# Editing a minibinder against thioredoxin

The target is thioredoxin from Gammaproteobacteria.

Target sequence: MNVEEIRSEQHFSDVLASNNKVLIDFWAPWCGPCRVMSPVFEQVADEKSDNIKAIKINIDDMPALAQKYGIRSIPSLLLLKNRLVISEHLGAAPKNDVLTWLNEH

Starting binder sequence: MKIIDSKPLPVRLRNGRLIEKGRLVLSQDEKGRLFVELWNGNKPMLSLPVKIKDGKFILFNYSEEEKKKIGEAIKKKDWKELAKIRSQ

The two are predicted to dock like this:
Amino acid sequence: MNVEEIRSEQHFSDVLASNNKVLIDFWAPWCGPCRVMSPVFEQVADEKSDNIKAIKINIDDMPALAQKYGIRSIPSLLLLKNRLVISEHLGAAPKNDVLTWLNEH
Amino acid sequence: MKIIDSKPLPVRLRNGRLIEKGRLVLSQDEKGRLFVELWNGNKPMLSLPVKIKDGKFILFNYSEEEKKKIGEAIKKKDWKELAKIRSQ
């Protein structure tokens, strides 16, 4: 399993310090579409594990991170390079749609 | 989670993407919490959690004015107003 769940803001900071390319899934347990996206995100994380660090952030546990990154709906994927958000993907989608989006960035 | 009501309508997301076969879905969980979801055809896509009588708003980066508009739109089932909020 190549998806890491973020447990604290310090844990998140450490992941960003150690990885140039990070893909974040912002989610919550009550979110129906997030449950649809979860297996897709795992598949994407496995396929991109050599190049991209995949993490999940539960917005109920980490509200300050959701606020910092302007999250207004979930699931939301953010692609970060060198700590900067370079693109976002809104909502659940099939694996190939997510891979296509990642390949464009 | 159960569907309370739904309305087919196109929704444009804030990133510009048009969900032509969109459907706004009002859902309720076993705790009585209401959720507004956007579906793409028959598949759940996005969730905007909605304030229930306990006053909790789960998603962030909404002003108090925006939260009031969301609450009123849900009470009135104003699907076009709900689509605007999701498109932000």

Every structure and outcome here is a computed prediction; no binding has been measured.

## Step 1: Binder position 44

Is valine in place of Pro44 harmful or helpful to the complex with the target? It is predicted to be harmful, so the starting design remains the baseline, the best design so far.

Pro44 sits in a binder strand and rests against the target's Pro33 and Val36. With valine, the binder cannot be placed reliably on the target. Both residues are nonpolar, so proline's ring shape or its restraint on the backbone may be what matters.

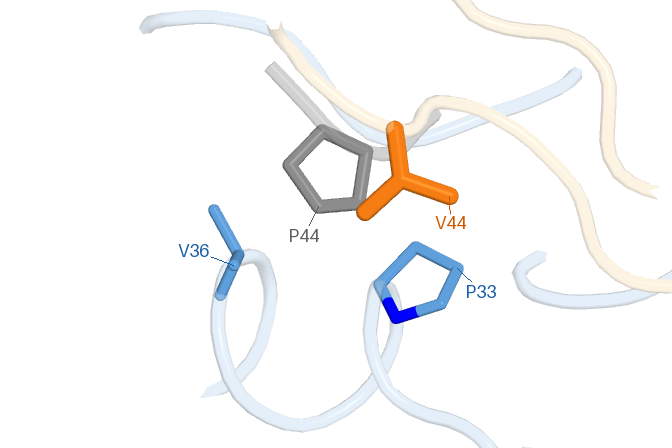
Valine (orange) in place of binder Pro44 (gray), with target Pro33 and Val36 in blue. The close-ups each come from a single predicted structure, whose polar contacts are dashed; the text counts only contacts that most of the models share.

## Step 2: Binder position 46

How does alanine in place of Leu46 affect the thermodynamic favourability of binding? It is essentially unaffected in the prediction, and the baseline keeps leucine.

Leu46, in the same binder strand, lies against target Gly91. Alanine only grazes the target's Pro33, Ile74, Pro75 and Gly91, while binder Pro49 gains contact with target Arg72. Leucine's bulk appears to contribute little.

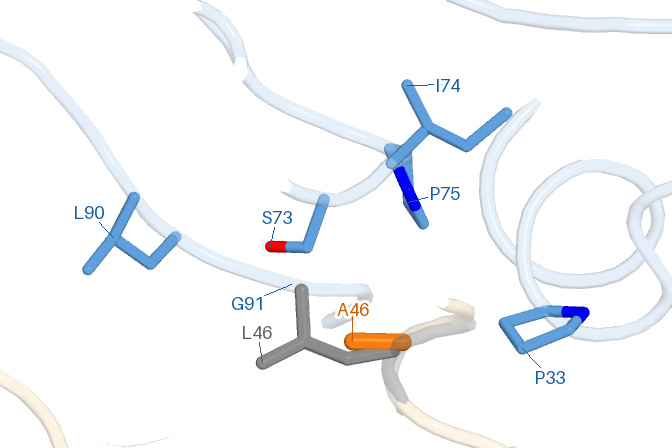
Alanine in place of binder Leu46, with target Pro33, Ile74, Pro75 and Gly91.

## Step 3: Binder position 46

Is this binder improved by glutamine in place of Leu46? It appears not; predicted binding hardly changes, and the edit is left out.

Glutamine trades leucine's packing against target Gly91 for light contact with that residue and the target's Pro33, Ser73, Ile74, Pro75 and Leu90. A polar side chain does about as well as a nonpolar one, suggesting a tolerant position.

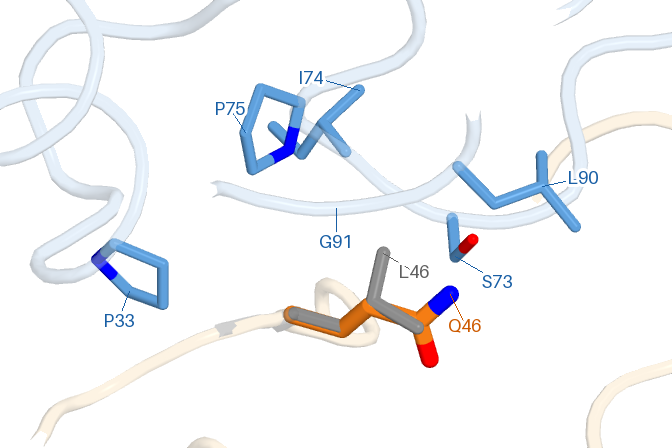
Glutamine in place of binder Leu46, with target Ser73, Ile74, Leu90 and Gly91.

## Step 4: Binder position 58

Does glutamate in place of Ile58 harm or help the complex? It is predicted to help, and Glu58 enters the baseline.

From its binder strand, Ile58 leans on target Trp30, whereas glutamate makes no lasting contact with the target. The contacts do not explain the gain. One possibility is that a charged side chain prefers water and lets the binder settle differently.

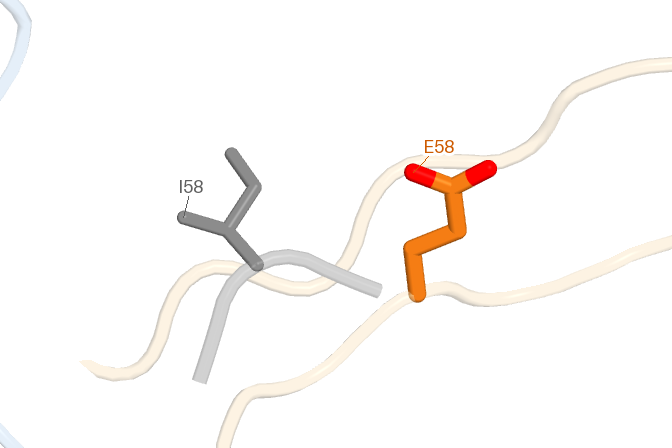
Glutamate in place of binder Ile58, with the old binder laid onto the new pose.

## Step 5: Binder position 66

What does methionine in place of Glu66 do to the favourability of binding? It goes down sharply in the prediction, so Glu66 stays.

Glu66 reaches from a binder helix to form a salt bridge with target Arg72. Methionine has similar reach but no charge, and no dependable arrangement of the complex emerges. The charge pair probably helps hold the binder in position.

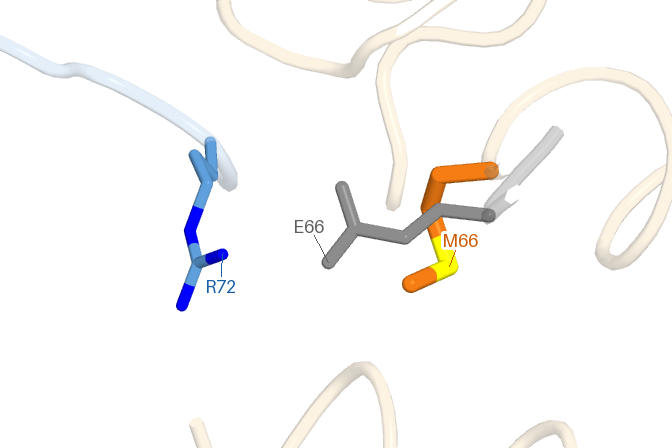
Methionine in place of binder Glu66, with target Arg72.

## Step 6: Binder position 49

Does glutamine in place of Pro49 improve the binder? It appears not; modelled binding worsens, and the baseline stands.

Pro49, in a binder loop, touches target Trp30. Glutamine keeps that contact and adds a hydrogen bond to it. Elsewhere, however, binder Asn15 and Leu46 lose the contacts they make with target Leu90 in the current baseline, and binder Glu37 leaves target Pro33. Accommodating the longer side chain may disturb the rest of the interface.

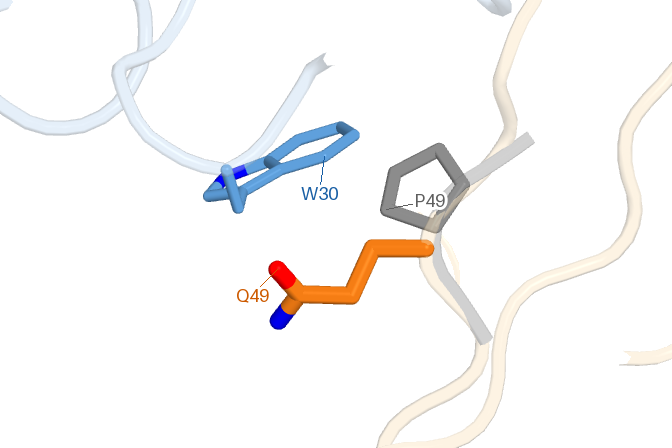
Glutamine in place of binder Pro49, with target Trp30.

## Step 7: Binder position 46

Is isoleucine in place of Leu46 harmful or helpful to the complex? Neither; it is predicted to be roughly neutral, and leucine is retained.

Both isomers sit against the target's Leu90 and Gly91. Together with the alanine and glutamine results, this suggests that the patch is fairly indifferent to the side chain's shape.

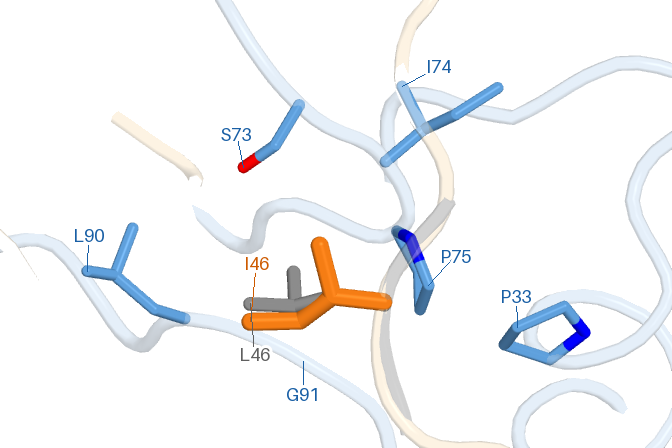
Isoleucine in place of binder Leu46, with target Pro75, Leu90 and Gly91.

## Step 8: Binder position 62

How is the favourability of binding affected by isoleucine in place of Tyr62? It is computed to go down, and the edit is dropped.

Tyr62, in a binder loop, lies against target Arg72 and hydrogen-bonds to its backbone. Isoleucine, shorter and lacking a hydroxyl, merely brushes that arginine. Binder Leu46 also loses target Leu90, and binder Phe60 loses target Pro63, so the tyrosine may steady more than its immediate surroundings.

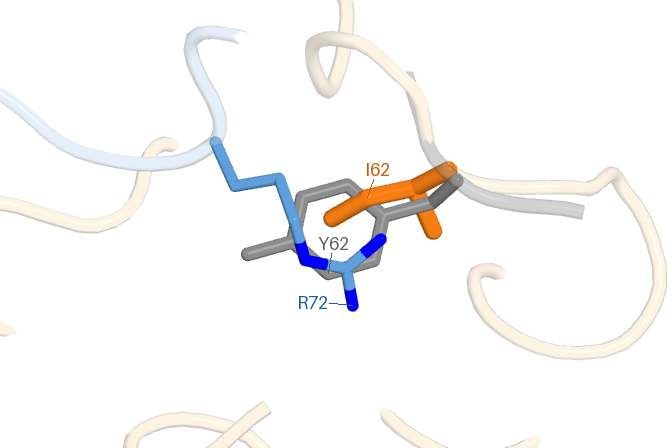
Isoleucine in place of binder Tyr62, with target Arg72.

## Step 9: Binder position 33

Is the binder improved by glutamate in place of Arg33? Apparently not; predicted binding weakens, and the baseline keeps arginine.

Arg33, in a binder strand, only skims target Trp30. Glutamate has no consistent target contact, and binder Leu46 loses its packing against target Leu90. Reversing the charge may act indirectly, but these contacts leave the cause unclear.

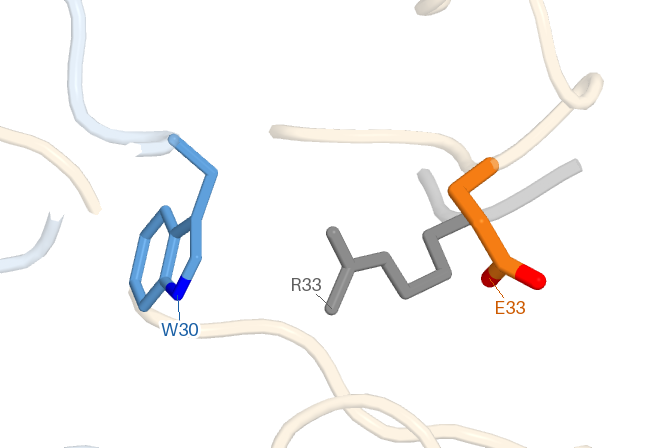
Glutamate in place of binder Arg33, with target Trp30.

## Step 10: Binder position 60

Does tyrosine in place of Phe60 harm or help the complex? Neither, by the prediction, so the baseline is unchanged.

In this binder loop, either ring rests against the target's Ile59 and Pro63. Tyrosine adds a hydrogen bond to the backbone of that isoleucine. The bond may only repay the cost of taking the hydroxyl away from water.

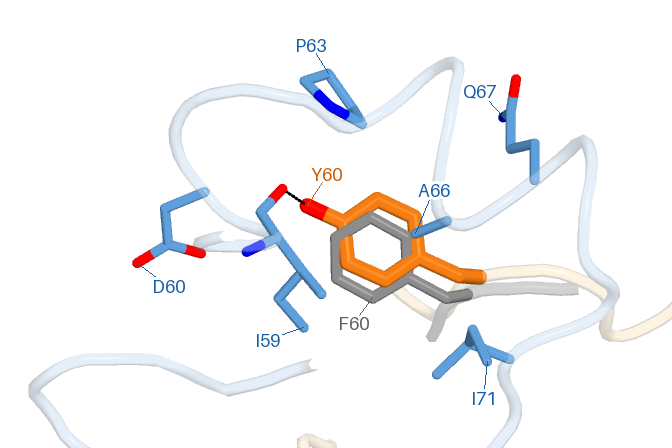
Tyrosine in place of binder Phe60, with target Ile59, Pro63 and Ala66.

## Step 11: Binder position 45

How does the favourability of binding respond to arginine in place of Met45? It is predicted to fall steeply, and methionine stays.

Met45, in a binder strand, covers target Gly91 and forms a backbone-to-backbone hydrogen bond with target Ala92. With arginine, the binder's placement becomes uncertain. Arginine could in principle make the same backbone bond, so the likely trouble is its large, charged end in a spot suited to nonpolar packing.

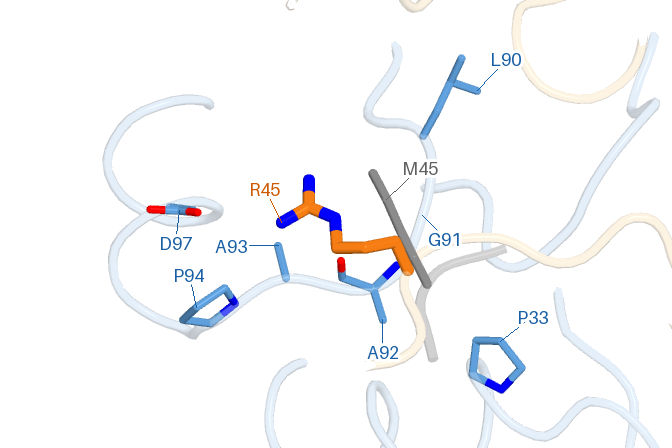
Arginine in place of binder Met45, with target Pro33, Gly91 and Ala92.

## Step 12: Binder position 66

Does arginine in place of Glu66 make a better binder? It appears not; computed binding is far worse, and the edit is discarded.

The salt-bridge partner of target Arg72 becomes a like charge, and the prediction finds no convincing way to seat the binder. Both neutral methionine and positive arginine fare badly, which points to a need for negative charge here.

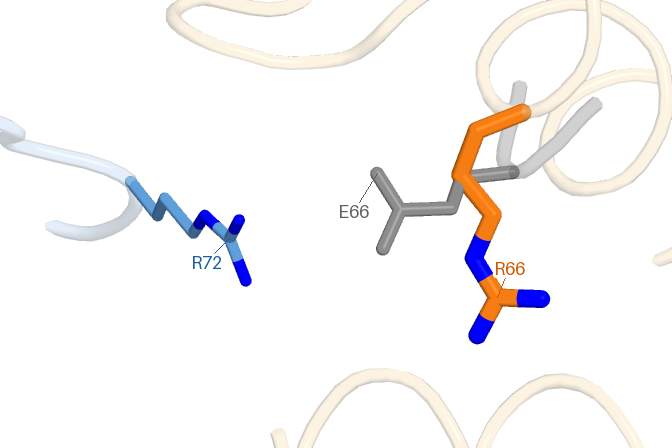
Arginine in place of binder Glu66, with target Arg72.

## Step 13: Binder position 61

Is glutamine in place of Asn61 harmful or helpful to the complex? Harmful, according to the prediction, so Asn61 remains.

From its binder loop, Asn61 hydrogen-bonds to the backbone of target Ala66 and Ile71 and nestles against target Gln67 and Gly70. Glutamine bonds to the backbone of target Gln67 instead and packs only there, though the binder's backbone bond to target Arg72 survives. The extra methylene seems to carry the amide past its best partners.

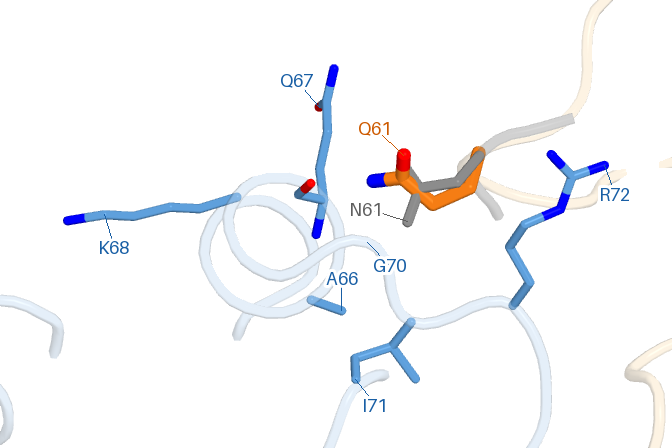
Glutamine in place of binder Asn61, with target Ala66, Gln67, Ile71 and Arg72.

## Step 14: Binder position 60

What happens to the favourability of binding with leucine in place of Phe60? It goes up in the prediction, and Leu60 joins Glu58 in the baseline.

Leucine meets the same target residues as phenylalanine, Ile59 and Pro63, so a change of partners cannot explain the gain. A smaller nonpolar side chain may fit this surface more comfortably than either aromatic ring.

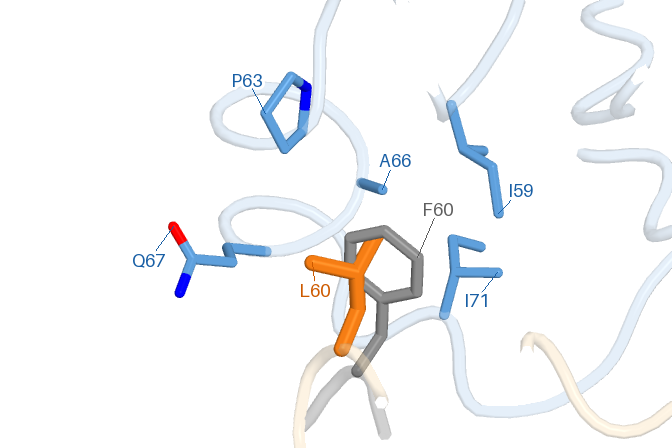
Leucine in place of binder Phe60, with target Ile59, Pro63 and Ala66.

## Step 15: Binder position 61

Is this binder improved by leucine in place of Asn61? It seems not; predicted binding worsens greatly, and the baseline keeps asparagine.

Leucine is close to asparagine in size, but its side chain cannot hydrogen-bond to the backbone of target Ala66 and Ile71. The resulting complex is too uncertain to interpret. Read alongside glutamine, this suggests that the site needs both a polar group and a particular reach.

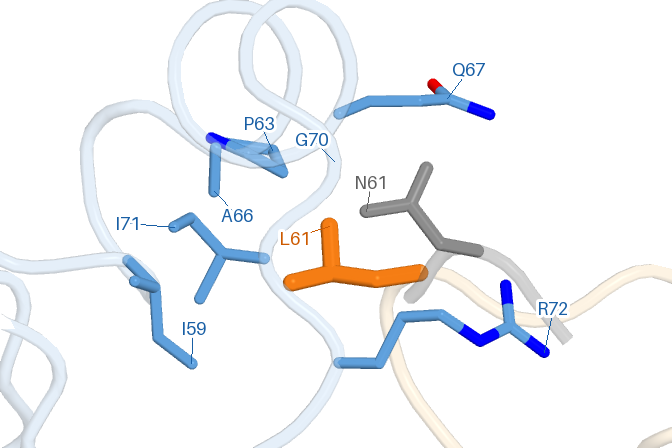
Leucine in place of binder Asn61, with target Ala66, Gln67, Gly70 and Ile71.

## Step 16: Binder position 49

Does alanine in place of Pro49 harm or help the complex? It helps the modelled complex, and Ala49 is carried forward with Glu58 and Leu60.

In the baseline, proline touches the target's Trp30 and Arg72. Alanine instead lies against target Ile71, Arg72 and Ser73 and makes a backbone-to-backbone hydrogen bond with that arginine. Binder Met1 gains target Trp30 and binder Leu46 gains target Ser73 and Ile74, while binder Leu60 eases away from target Ile59 and Pro63.

Replacing proline provides a backbone NH that can donate a hydrogen bond. Glutamine provides one too, yet does worse on an earlier baseline, so alanine's small size probably matters in letting the backbones approach.

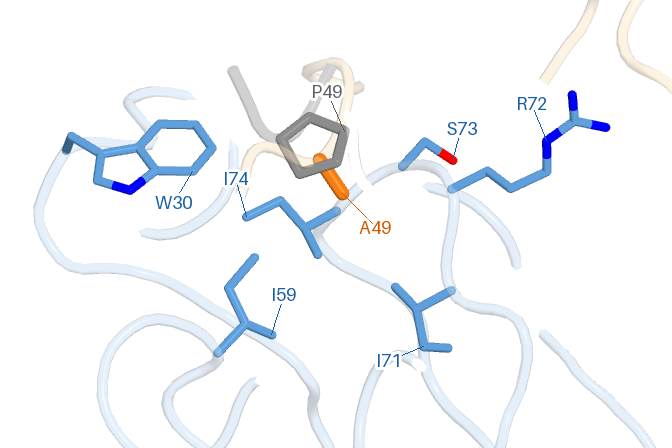
Alanine in place of binder Pro49, with target Trp30, Ile71, Arg72 and Ser73.

## Step 17: Binder position 60

With binder Ala49 present, how does phenylalanine in place of Leu60 affect the favourability of binding? It is predicted to go down, so leucine stays.

Leu60 now makes only glancing contact with the target's Ile59, Ala66, Ile71 and Arg72. Phenylalanine packs against target Ile59, Pro63 and Ala66, but binder Met1 loses target Trp30 and binder Asn61 loses its packing against target Ile71. The ring may gain local contact at the expense of the wider fit.

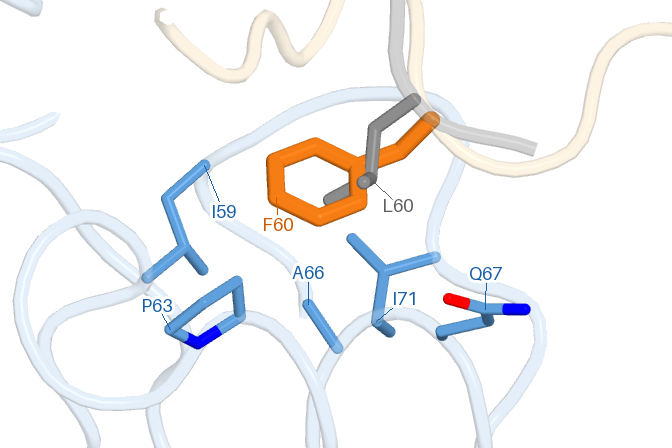
Phenylalanine in place of binder Leu60, with target Ile59, Pro63 and Ala66.

## Step 18: Binder position 71

Does lysine in place of Gly71 improve the binder? It appears not; binding is computed to be much worse, and glycine is kept.

Neither residue at this binder helix position stays in contact with the target. Binder Leu60 gains target Ile59 and binder Gln88 hydrogen-bonds to target Arg72, while binder Met1 loses target Trp30. These shifts do not account for so large a loss, though lysine might crowd the binder's own fold.

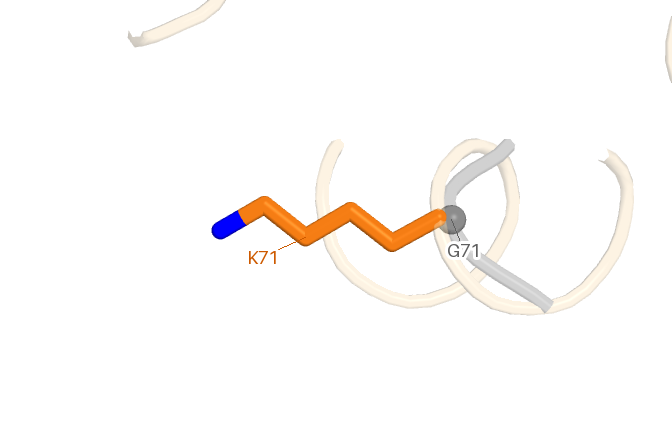
Lysine in place of binder Gly71.

## Step 19: Binder position 62

Is tryptophan in place of Tyr62 harmful or helpful to the complex? It is predicted to be very harmful, and the baseline retains tyrosine.

Tryptophan still lies against target Arg72 but loses the hydrogen bond to its backbone. Binder Ile52 also parts from target Trp30, while binder Leu60 gains target Ile59. Isoleucine forfeits the same bond, so tyrosine's hydroxyl probably matters, and tryptophan's bulk may add to the cost.

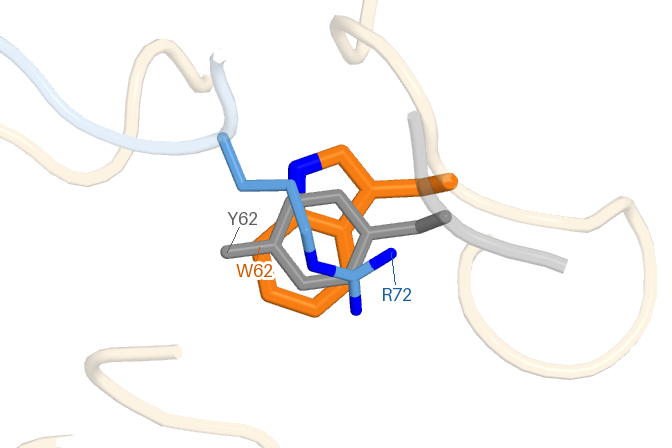
Tryptophan in place of binder Tyr62, with target Arg72.

## The resulting design

The best design comes from step 16 and is predicted to bind far better than the start. It has alanine in place of Pro49, glutamate in place of Ile58 and leucine in place of Phe60, and its interface is modelled with confidence.

Final binder sequence: MKIIDSKPLPVRLRNGRLIEKGRLVLSQDEKGRLFVELWNGNKPMLSLAVKIKDGKFELLNYSEEEKKKIGEAIKKKDWKELAKIRSQ

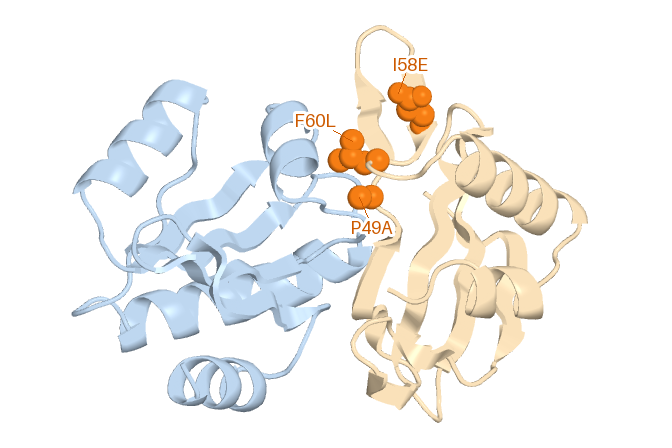
The final complex, with the target pale blue, the binder pale orange and the side chains that differ from the start as orange spheres.

## What this target wants from a binder

The predictions favour hydrogen bonds to the target's exposed backbone. Binder Met45, Ser47 and Ala49 pair backbone to backbone with target Ala92, Ile74 and Arg72, respectively. Along this stretch of the binder, the preferred side chains are proline at 44, nonpolar methionine at 45 and small alanine at 49, while position 46 tolerates every replacement tried.

Around target Arg72, the predictions favour a short amide at binder position 61, tyrosine's ring and hydroxyl at 62, and a negative charge at 66. Leucine suits binder position 60 better than an aromatic ring. Target Trp30 is covered by the binder's nonpolar Met1, Phe35, Val50 and Ile52, none tested by an edit, while binder position 58 does better as a glutamate free of the target.

The binder edits to avoid most, by these predictions, are removing or reversing the charge at 66, leucine at 61, tryptophan at 62, arginine at 45 and lysine at 71. Valine at 44, glutamine at 49 or 61, isoleucine at 62 and glutamate at 33 also carry a cost. An added contact is worth judging by what happens across the whole interface, and even a residue that does not touch the target can matter to predicted binding.